Target, dynein light chain roadblock: GTFPAEVEETLKRLQSQKGVQGIIVVNTEGIPIKSTMDNPTTTQYANLMHNFILKARSTVREIDPQNDLTFLRIRSKKNEIMVAPDKDYFLIVIQNPTE

Starting antibody Fv, with heavy (H:) and light (L:) chains each numbered sequentially: VH: QVQLVQSGAEVKKPGASVKVSCKAFGYTFTSGSIHWVRQAPGQGLEWVGWIIIKLGLIRYAQKFQGRVTMTRDTSISTAYMELSRLRSDDTAVYYCARDISKDIADYMDYWGQGTMVTVSS VL: DIQMTQSPSSVSASVGDRVTIACQASQSIGNYLNWYQQRPGKAPQLLIYKASKLHSGVPSRFSGSGSGTDFTLTINSLQPEDFATYYCQQIVHKSYTFGGGTKLEIK

Computed backbone of the complex, before any changes:
């Protein structure tokens, strides 16, 4: 599938390995299928972010039934977490805080 | 019925590059990942990296960072591994292997026949 | 990276014997360990995944056990086709490190 522009830029940075702490690919049921991080960390992110994205998606749809979530970005003191859903999976990227 | 067929043996000089292909048959190529593993003559197995076919996302063993490139062409169900700046200790049989694991407990269930790469001056 | 140590490096045995092969991880890997068999001149084949689960088509004389740092592959009643080299592999860390191999030879 095709991702929004911000996600595509992040995937481009993945190939250069600059600013990326981890990448986790999760199936539609919330089970991680690939990860660049250790297994406990992968499982923790996958479980928490799966629940979060489901709620975010339902929130977007409740506000406007003709809308749909394209990606979610959470910036914190130590990192930024981006979650991009797709019809076959969703992608979780953990990266350094940007500017 | 699942089969991975690799390109033929290569002889290269130090400093050159080699590109090994791995054509997949008998399953949906985009449903899984391909790992590359090498084995120097008389030695054990060494993991080189993986590529998630659908996404094109890659991960390389640190030892090969900067020298290996993994790609794929989904239109012909083929994965590639290119290793540059070859040196004599890169002489090995290079295997591709399929990974269709449904969780992070990866396993390589079907392997190609191997491609011998010989680096000599 | 996690280091994987296999022992013994080689073992001689007769058809019908029971053989055990050990694999030790430098730190805990839970049950994220696979075993592969490589017959002479052939590509490796998956035997066991997640420490103890037999891959489809693998004879029941093969079994795997262990968790954490210590793992064992057991072959009951060796057959002629079992004379091969066996490798363990950890998959907890993203490096997918293999053990050095154990060569099982006919006595």
């Amino acid at each position: 599938g095709t991702f929004p522009a911000e996600v595509e830029e992040t995937l481009k940075r993945l190939q250069s390995q600059k600013g990326v702490q981890g990448i986790i690919v999760v199936n539609t049921e919330g089970i991680p299928i690939k990860s660049t991080m250790d297994n406990p960390t992968t499982t923790q992110y996958a479980n928490l972010m799966h629940n979060f994205i489901l709620k975010a998606r339902s929130t977007v749809r409740e506000i406007d039934p003709q809308n749909d979530l394209t990606f979610l970005r959470i910036r914190s003191k130590k990192n930024e977490i981006m979650v991009a859903p797709d019809k076959d999976y969703f992608l979780i990227v953990i990266q350094n805080p940007t500017e | 019925q699942v089969q991975l067929v690799q390109s033929g043996a290569e002889v290269k000089k130090p400093g050159a590059s080699v590109k090994v292909s791995c054509k997949a048959f008998g399953y949906t190529f985009t449903s899984g990942s391909i790992h590359w593993v090498r084995q120097a003559p008389g030695q054990g197995l060494e993991w080189v990296g993986w590529i998630i076919i659908k996404l094109g996302l890659i991960r390389y063993a640190q030892k090969f960072q900067g020298r290996v490139t993994m790609t794929r062409d989904t239109s012909i169900s083929t994965a590639y591994m290119e290793l540059s700046r070859l040196r004599s200790d890169d002489t090995a049989v290079y295997y591709c292997a399929r990974d269709i694991s449904k969780d992070i407990a990866d396993y390589m269930d079907y392997w190609g026949q191997g491609t011998m790469v010989t680096v000599s001056s | 990276d996690i280091q994987m140590t296999q022992s013994p490096s080689s073992v001689s045995a007769s058809v019908g014997d029971r053989v055990t092969i050990a694999c030790q991880a430098s730190q805990s890997i839970g049950n994220y360990l696979n075993w592969y068999q490589q017959r002479p001149g052939k590509a490796p084949q998956l035997l066991i995944y997640k420490a103890s689960k037999l891959h489809s088509g693998v004879p029941s004389r093969f079994s795997g056990s262990g968790s954490g740092t210590d793992f064992t592959l057991t072959i009951n009643s060796l057959q002629p086709e079992d004379f091969a080299t066996y490798y363990c592999q950890q998959i907890v860390h993203k490096s997918y490190t293999f053990g050095g191999g154990t060569k099982l030879e006919i006595k």

None of these binders has been made or tested, so all structures and binding effects are predictions.

## Design 1: H:I52D

The H:I52D variant is predicted to bind more tightly than its parent, the starting Fv. In CDR-H2, aspartate rests against target K34 as isoleucine does. Around it, H:S33 gains a hydrogen bond to that lysine, H:W50 meets target S35 and H:L55 reaches target L11, while H:K54 leaves target Y89. The benefit may come from these neighbors settling in. This design becomes the parent.

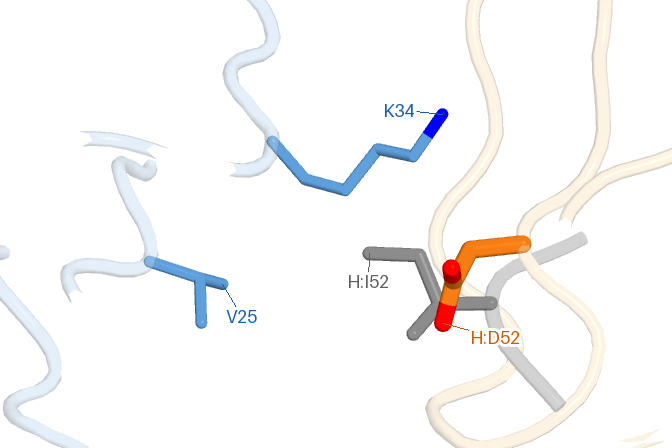
H:I52D beside target V25 and K34, with the old side chain gray, the new one orange and target residues blue. These views use one predicted model apiece and draw its polar contacts as dashes; a bond that most other predictions lack is treated as absent in the text.

## Design 2: H:I104L

All told, the H:I104L variant is expected to bind more weakly. In CDR-H3, isoleucine lies against target P32, I33, K34, N39 and T42, and its backbone hydrogen-bonds to that of P32. Leucine loses the bond and the contacts with I33 and K34, and H:L55 comes off target V25. Since the two side chains are isomers, branching probably matters here.

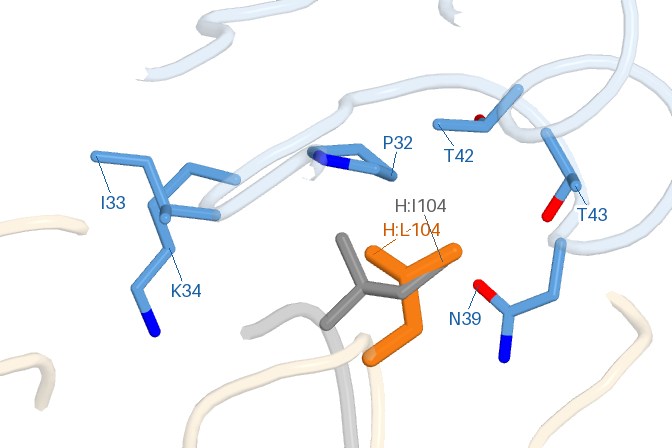
H:I104L among target P32, I33, K34, N39, T42 and T43.

## Design 3: H:D99G

What H:D99G does to predicted binding is reduce it sharply. The parent's CDR-H3 aspartate forms a salt bridge with target K34, and with glycine no reliable complex emerges. Losing a countercharge for the lysine is the likely cause, although glycine may also loosen the loop.

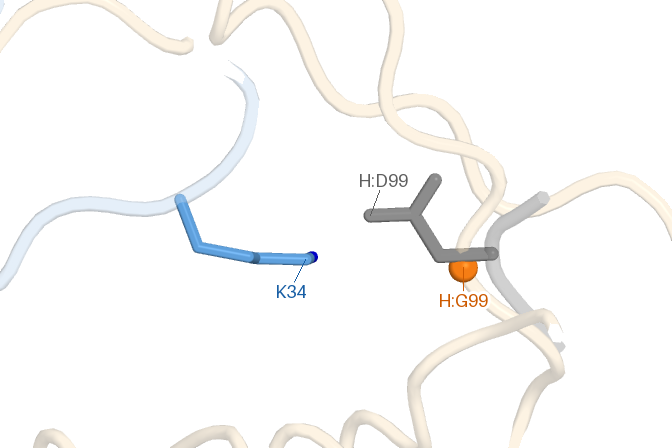
H:D99G laid onto the parent's pose, beside target K34.

## Design 4: H:S33Q

When H:S33Q is introduced into the parent, modelled binding weakens. In CDR-H1, glutamine keeps serine's hydrogen bond to target K34 and also presses against it. However, H:W50 loses contact with that lysine, H:L55 leaves target L11, and the H:I58 backbone loses its hydrogen bond to target Q15. The longer side chain seems to displace CDR-H2.

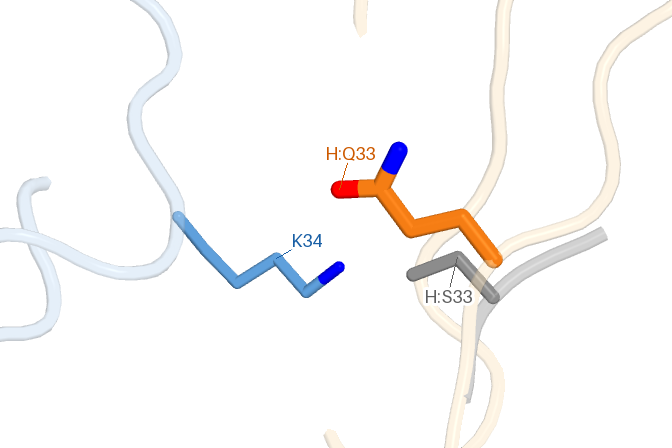
H:S33Q next to target K34.

## Design 5: H:S33M

The complex with the H:S33M variant is computed to be far weaker than the parent's. Methionine cannot replace the serine hydroxyl's hydrogen bond to target K34, and the antibody's placement becomes uncertain. Together with the glutamine result, this suggests there is little room for a long side chain.

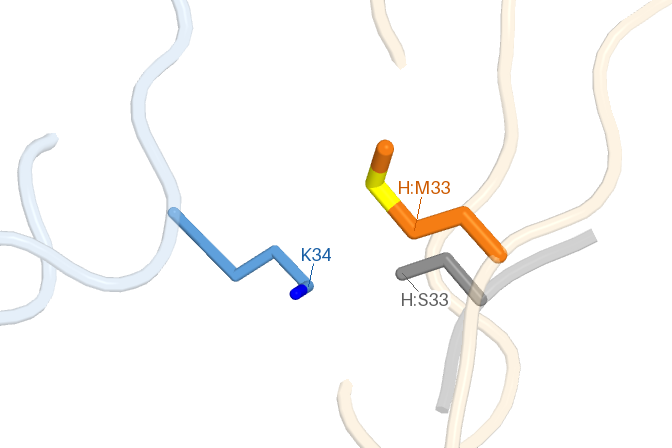
H:S33M next to target K34.

## Design 6: H:D103T

Overall, the H:D103T variant is predicted to bind much like the parent. Both side chains at this CDR-H3 position only graze target I31, P32 and I33, so the negative charge appears dispensable. The parent keeps its aspartate.

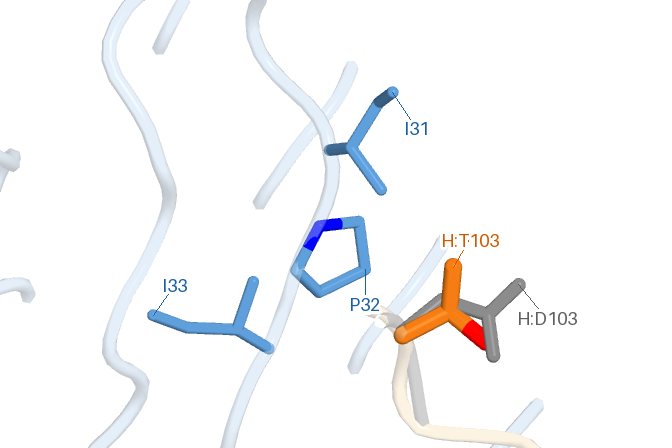
H:D103T near target I31, P32 and I33.

## Design 7: H:I104F

The expected effect of H:I104F is a large drop in binding. Isoleucine fits between target residues P32 to K34 and the helix carrying N39 and T42, whereas phenylalanine yields no trustworthy arrangement. Its rigid ring is probably too bulky for that space.

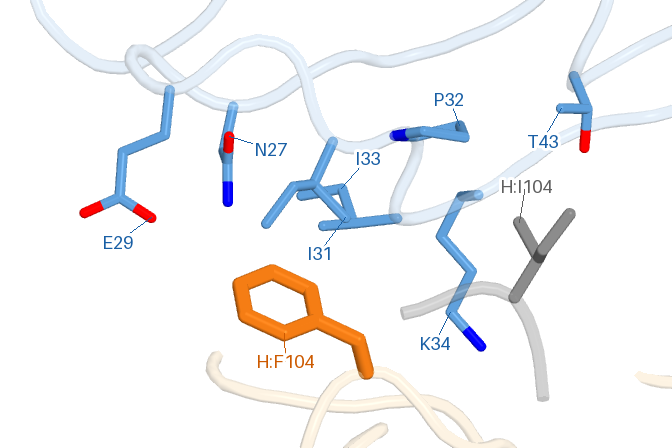
H:I104F laid onto the parent's pose, with target residues including I31, P32, I33, K34 and T43.

## Design 8: H:L55H

With H:L55H in the parent, computed binding is greatly weakened. This CDR-H2 leucine sits against target L11 and V25, and the histidine variant cannot be placed with confidence. A polar ring is plausibly a poor partner for these aliphatic side chains.

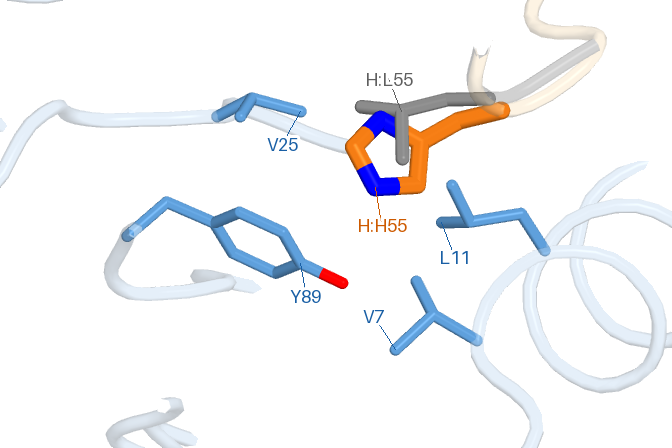
H:L55H laid onto the parent's pose, with target V7, L11, V25 and Y89.

## Design 9: H:D52L

The H:D52L variant forms a tighter predicted complex than the parent. Leucine stays against target K34 and also reaches target V25. H:K54 returns to target Y89 and H:I58 leans on target Q15, although H:S33 loses its hydrogen bond to the lysine.

Leucine thus outranks aspartate, which outranks isoleucine, so hydrophobicity alone cannot explain the order. Branching next to the backbone, which only isoleucine has among these, may be awkward here. H:L52 is carried forward.

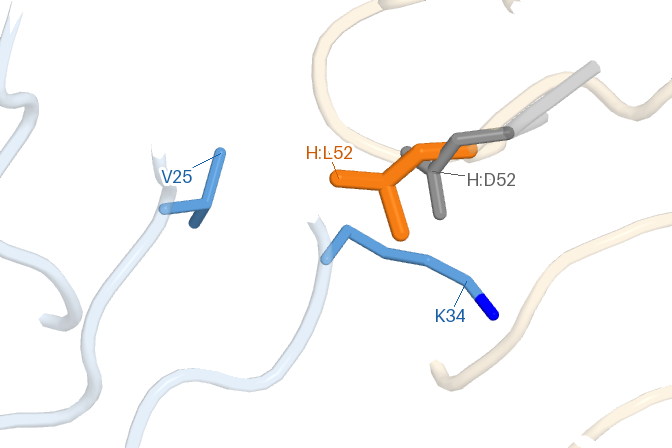
H:D52L beside target V25 and K34.

## Design 10: H:D103G

On balance, the H:D103G variant is modelled as a weaker binder. The position still skims target I31, P32 and I33, but neighboring H:I104 loses its backbone hydrogen bond with target P32 and its packing against target I33 and T42. Glycine's flexibility may unsettle the loop that presents the isoleucine.

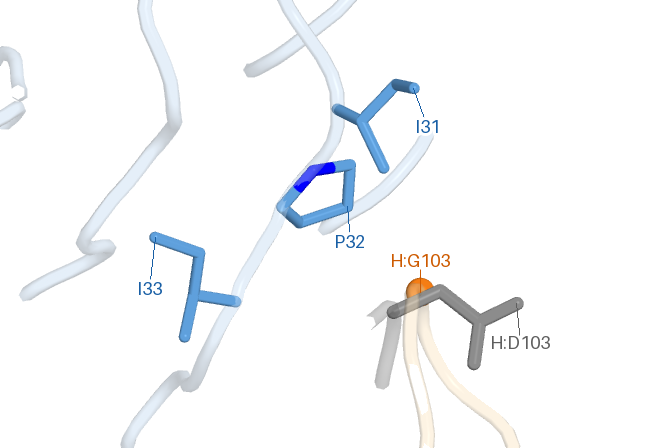
H:D103G near target I31, P32 and I33.

## Design 11: H:I58T

What H:I58T does to predicted binding is essentially nothing. Threonine gives up isoleucine's packing against target Q15, but the hydrogen bond from the CDR-H2 backbone to that glutamine survives. The packing seems to add little, and the parent stays as it is.

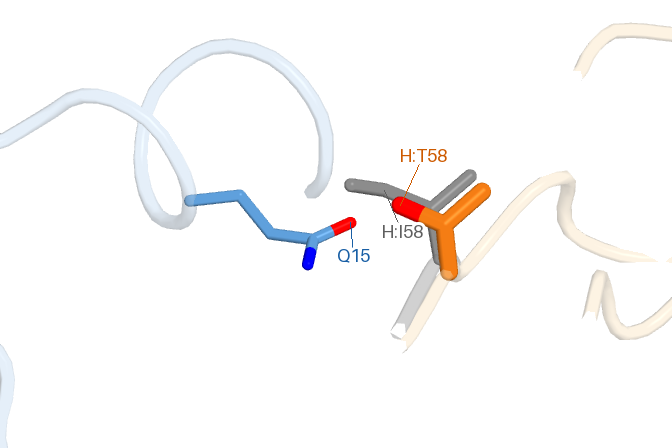
H:I58T beside target Q15.

## Design 12: L:K94S

When L:K94S enters the parent, computed binding is left about the same. Neither lysine nor serine holds a lasting contact with the target from this CDR-L3 position, which fits the neutral result. The change is not kept.

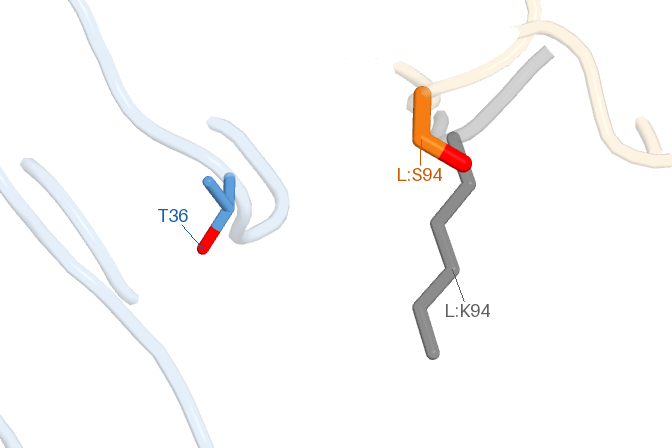
L:K94S near target T36.

## Design 13: H:R59A

The H:R59A variant is expected to bind about as tightly as the parent. The CDR-H2 arginine hydrogen-bonds to the backbone of target S35 and lies against target T36, while alanine does neither. The contacts do not explain why this costs so little. Arginine stays.

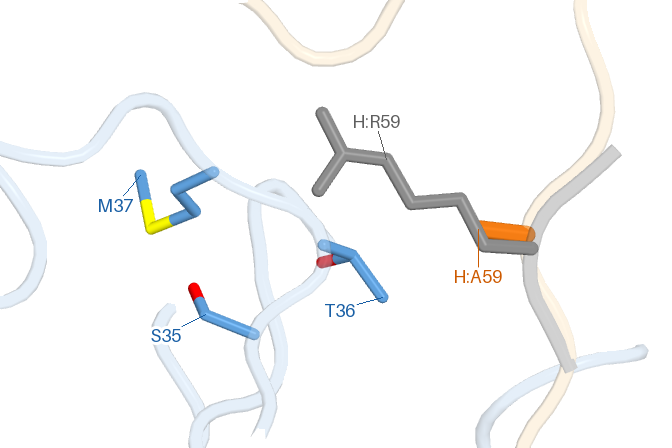
H:R59A with target S35, T36 and M37.

## Design 14: H:I104R

All told, the H:I104R variant is predicted to bind far more weakly. The parent's isoleucine nestles against target P32, I33, N39 and T42, but arginine gives no dependable binding mode. A long, charged side chain probably cannot fit a site where even leucine is disfavored.

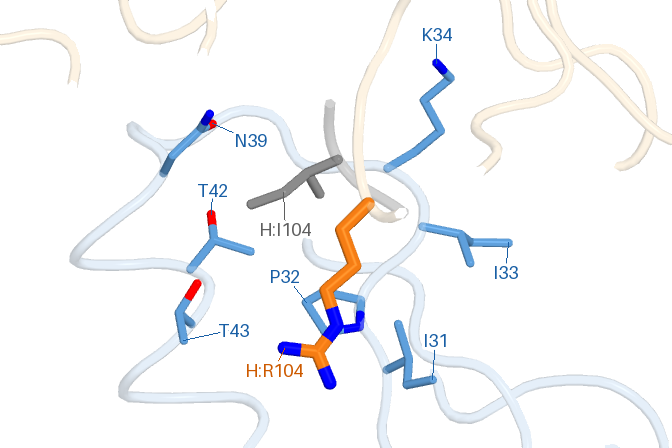
H:I104R laid onto the parent's pose, with target residues including P32, I33, K34, N39 and T42.

## Design 15: H:D103E

The modelled effect of H:D103E is to reduce binding. Glutamate keeps the charge and still brushes target I31 and P32, but no longer I33. So faint a contact hardly explains the loss. With threonine tolerated and glycine disfavored, the position may prefer a short side chain that steadies the loop.

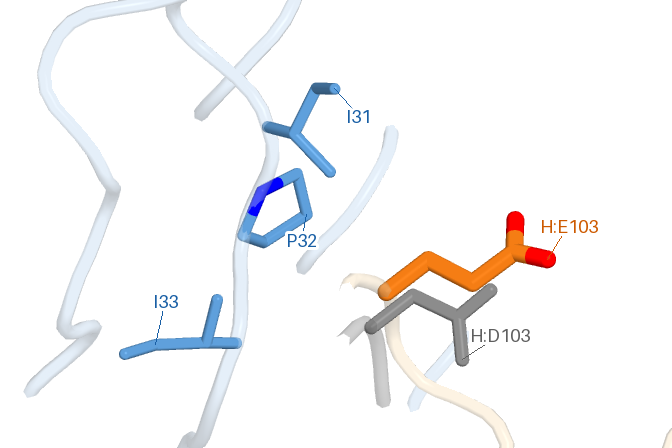
H:D103E near target I31, P32 and I33.

## Design 16: L:V92S

When L:V92S is introduced, predicted binding improves greatly. In CDR-L3, valine only skirts target D38 and N39. Serine settles against N39, and their backbones form a hydrogen bond. L:H93 also meets target P40, and L:K94 gains a backbone hydrogen bond to target D38. The smaller, unbranched residue probably lets the whole loop move closer. This change is kept.

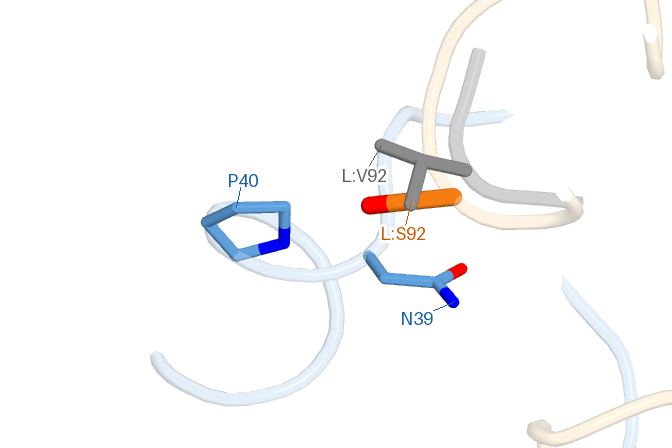
L:V92S beside target N39 and P40.

## The resulting antibody

The best design combines H:I52L and L:V92S and is predicted to bind far more tightly than the starting Fv, with a confidently modelled interface.

Final sequence: VH: QVQLVQSGAEVKKPGASVKVSCKAFGYTFTSGSIHWVRQAPGQGLEWVGWILIKLGLIRYAQKFQGRVTMTRDTSISTAYMELSRLRSDDTAVYYCARDISKDIADYMDYWGQGTMVTVSS VL: DIQMTQSPSSVSASVGDRVTIACQASQSIGNYLNWYQQRPGKAPQLLIYKASKLHSGVPSRFSGSGSGTDFTLTINSLQPEDFATYYCQQISHKSYTFGGGTKLEIK

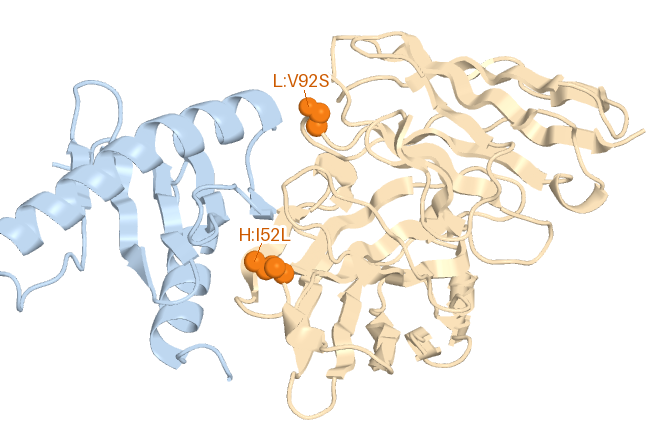
The whole final complex, with the target pale blue, the antibody pale orange and the side chains changed by H:I52L and L:V92S as orange spheres.

## What this target wants

The predictions favor surrounding target K34 with salt bridges from H:D99 and H:D106 and packing from H:W50 and H:L52, while H:S33 stays small. They favor leucine at H:55 for the hydrophobic patch of target F3, L11, V25 and Y89. Isoleucine at H:104, its backbone bonded to target P32, outranks every substitute tried, and a short aspartate or threonine suits H:103 beside it. Serine at L:92 is favored for bringing CDR-L3 against target D38, N39 and P40.

H:58, H:59 and L:94 each tolerate the one substitute tried, although those comparisons predate L:V92S. The predictions argue against glycine at H:99 or H:103, long side chains at H:33 or H:103, a polar ring at H:55, and altered branching, bulk or charge at H:104.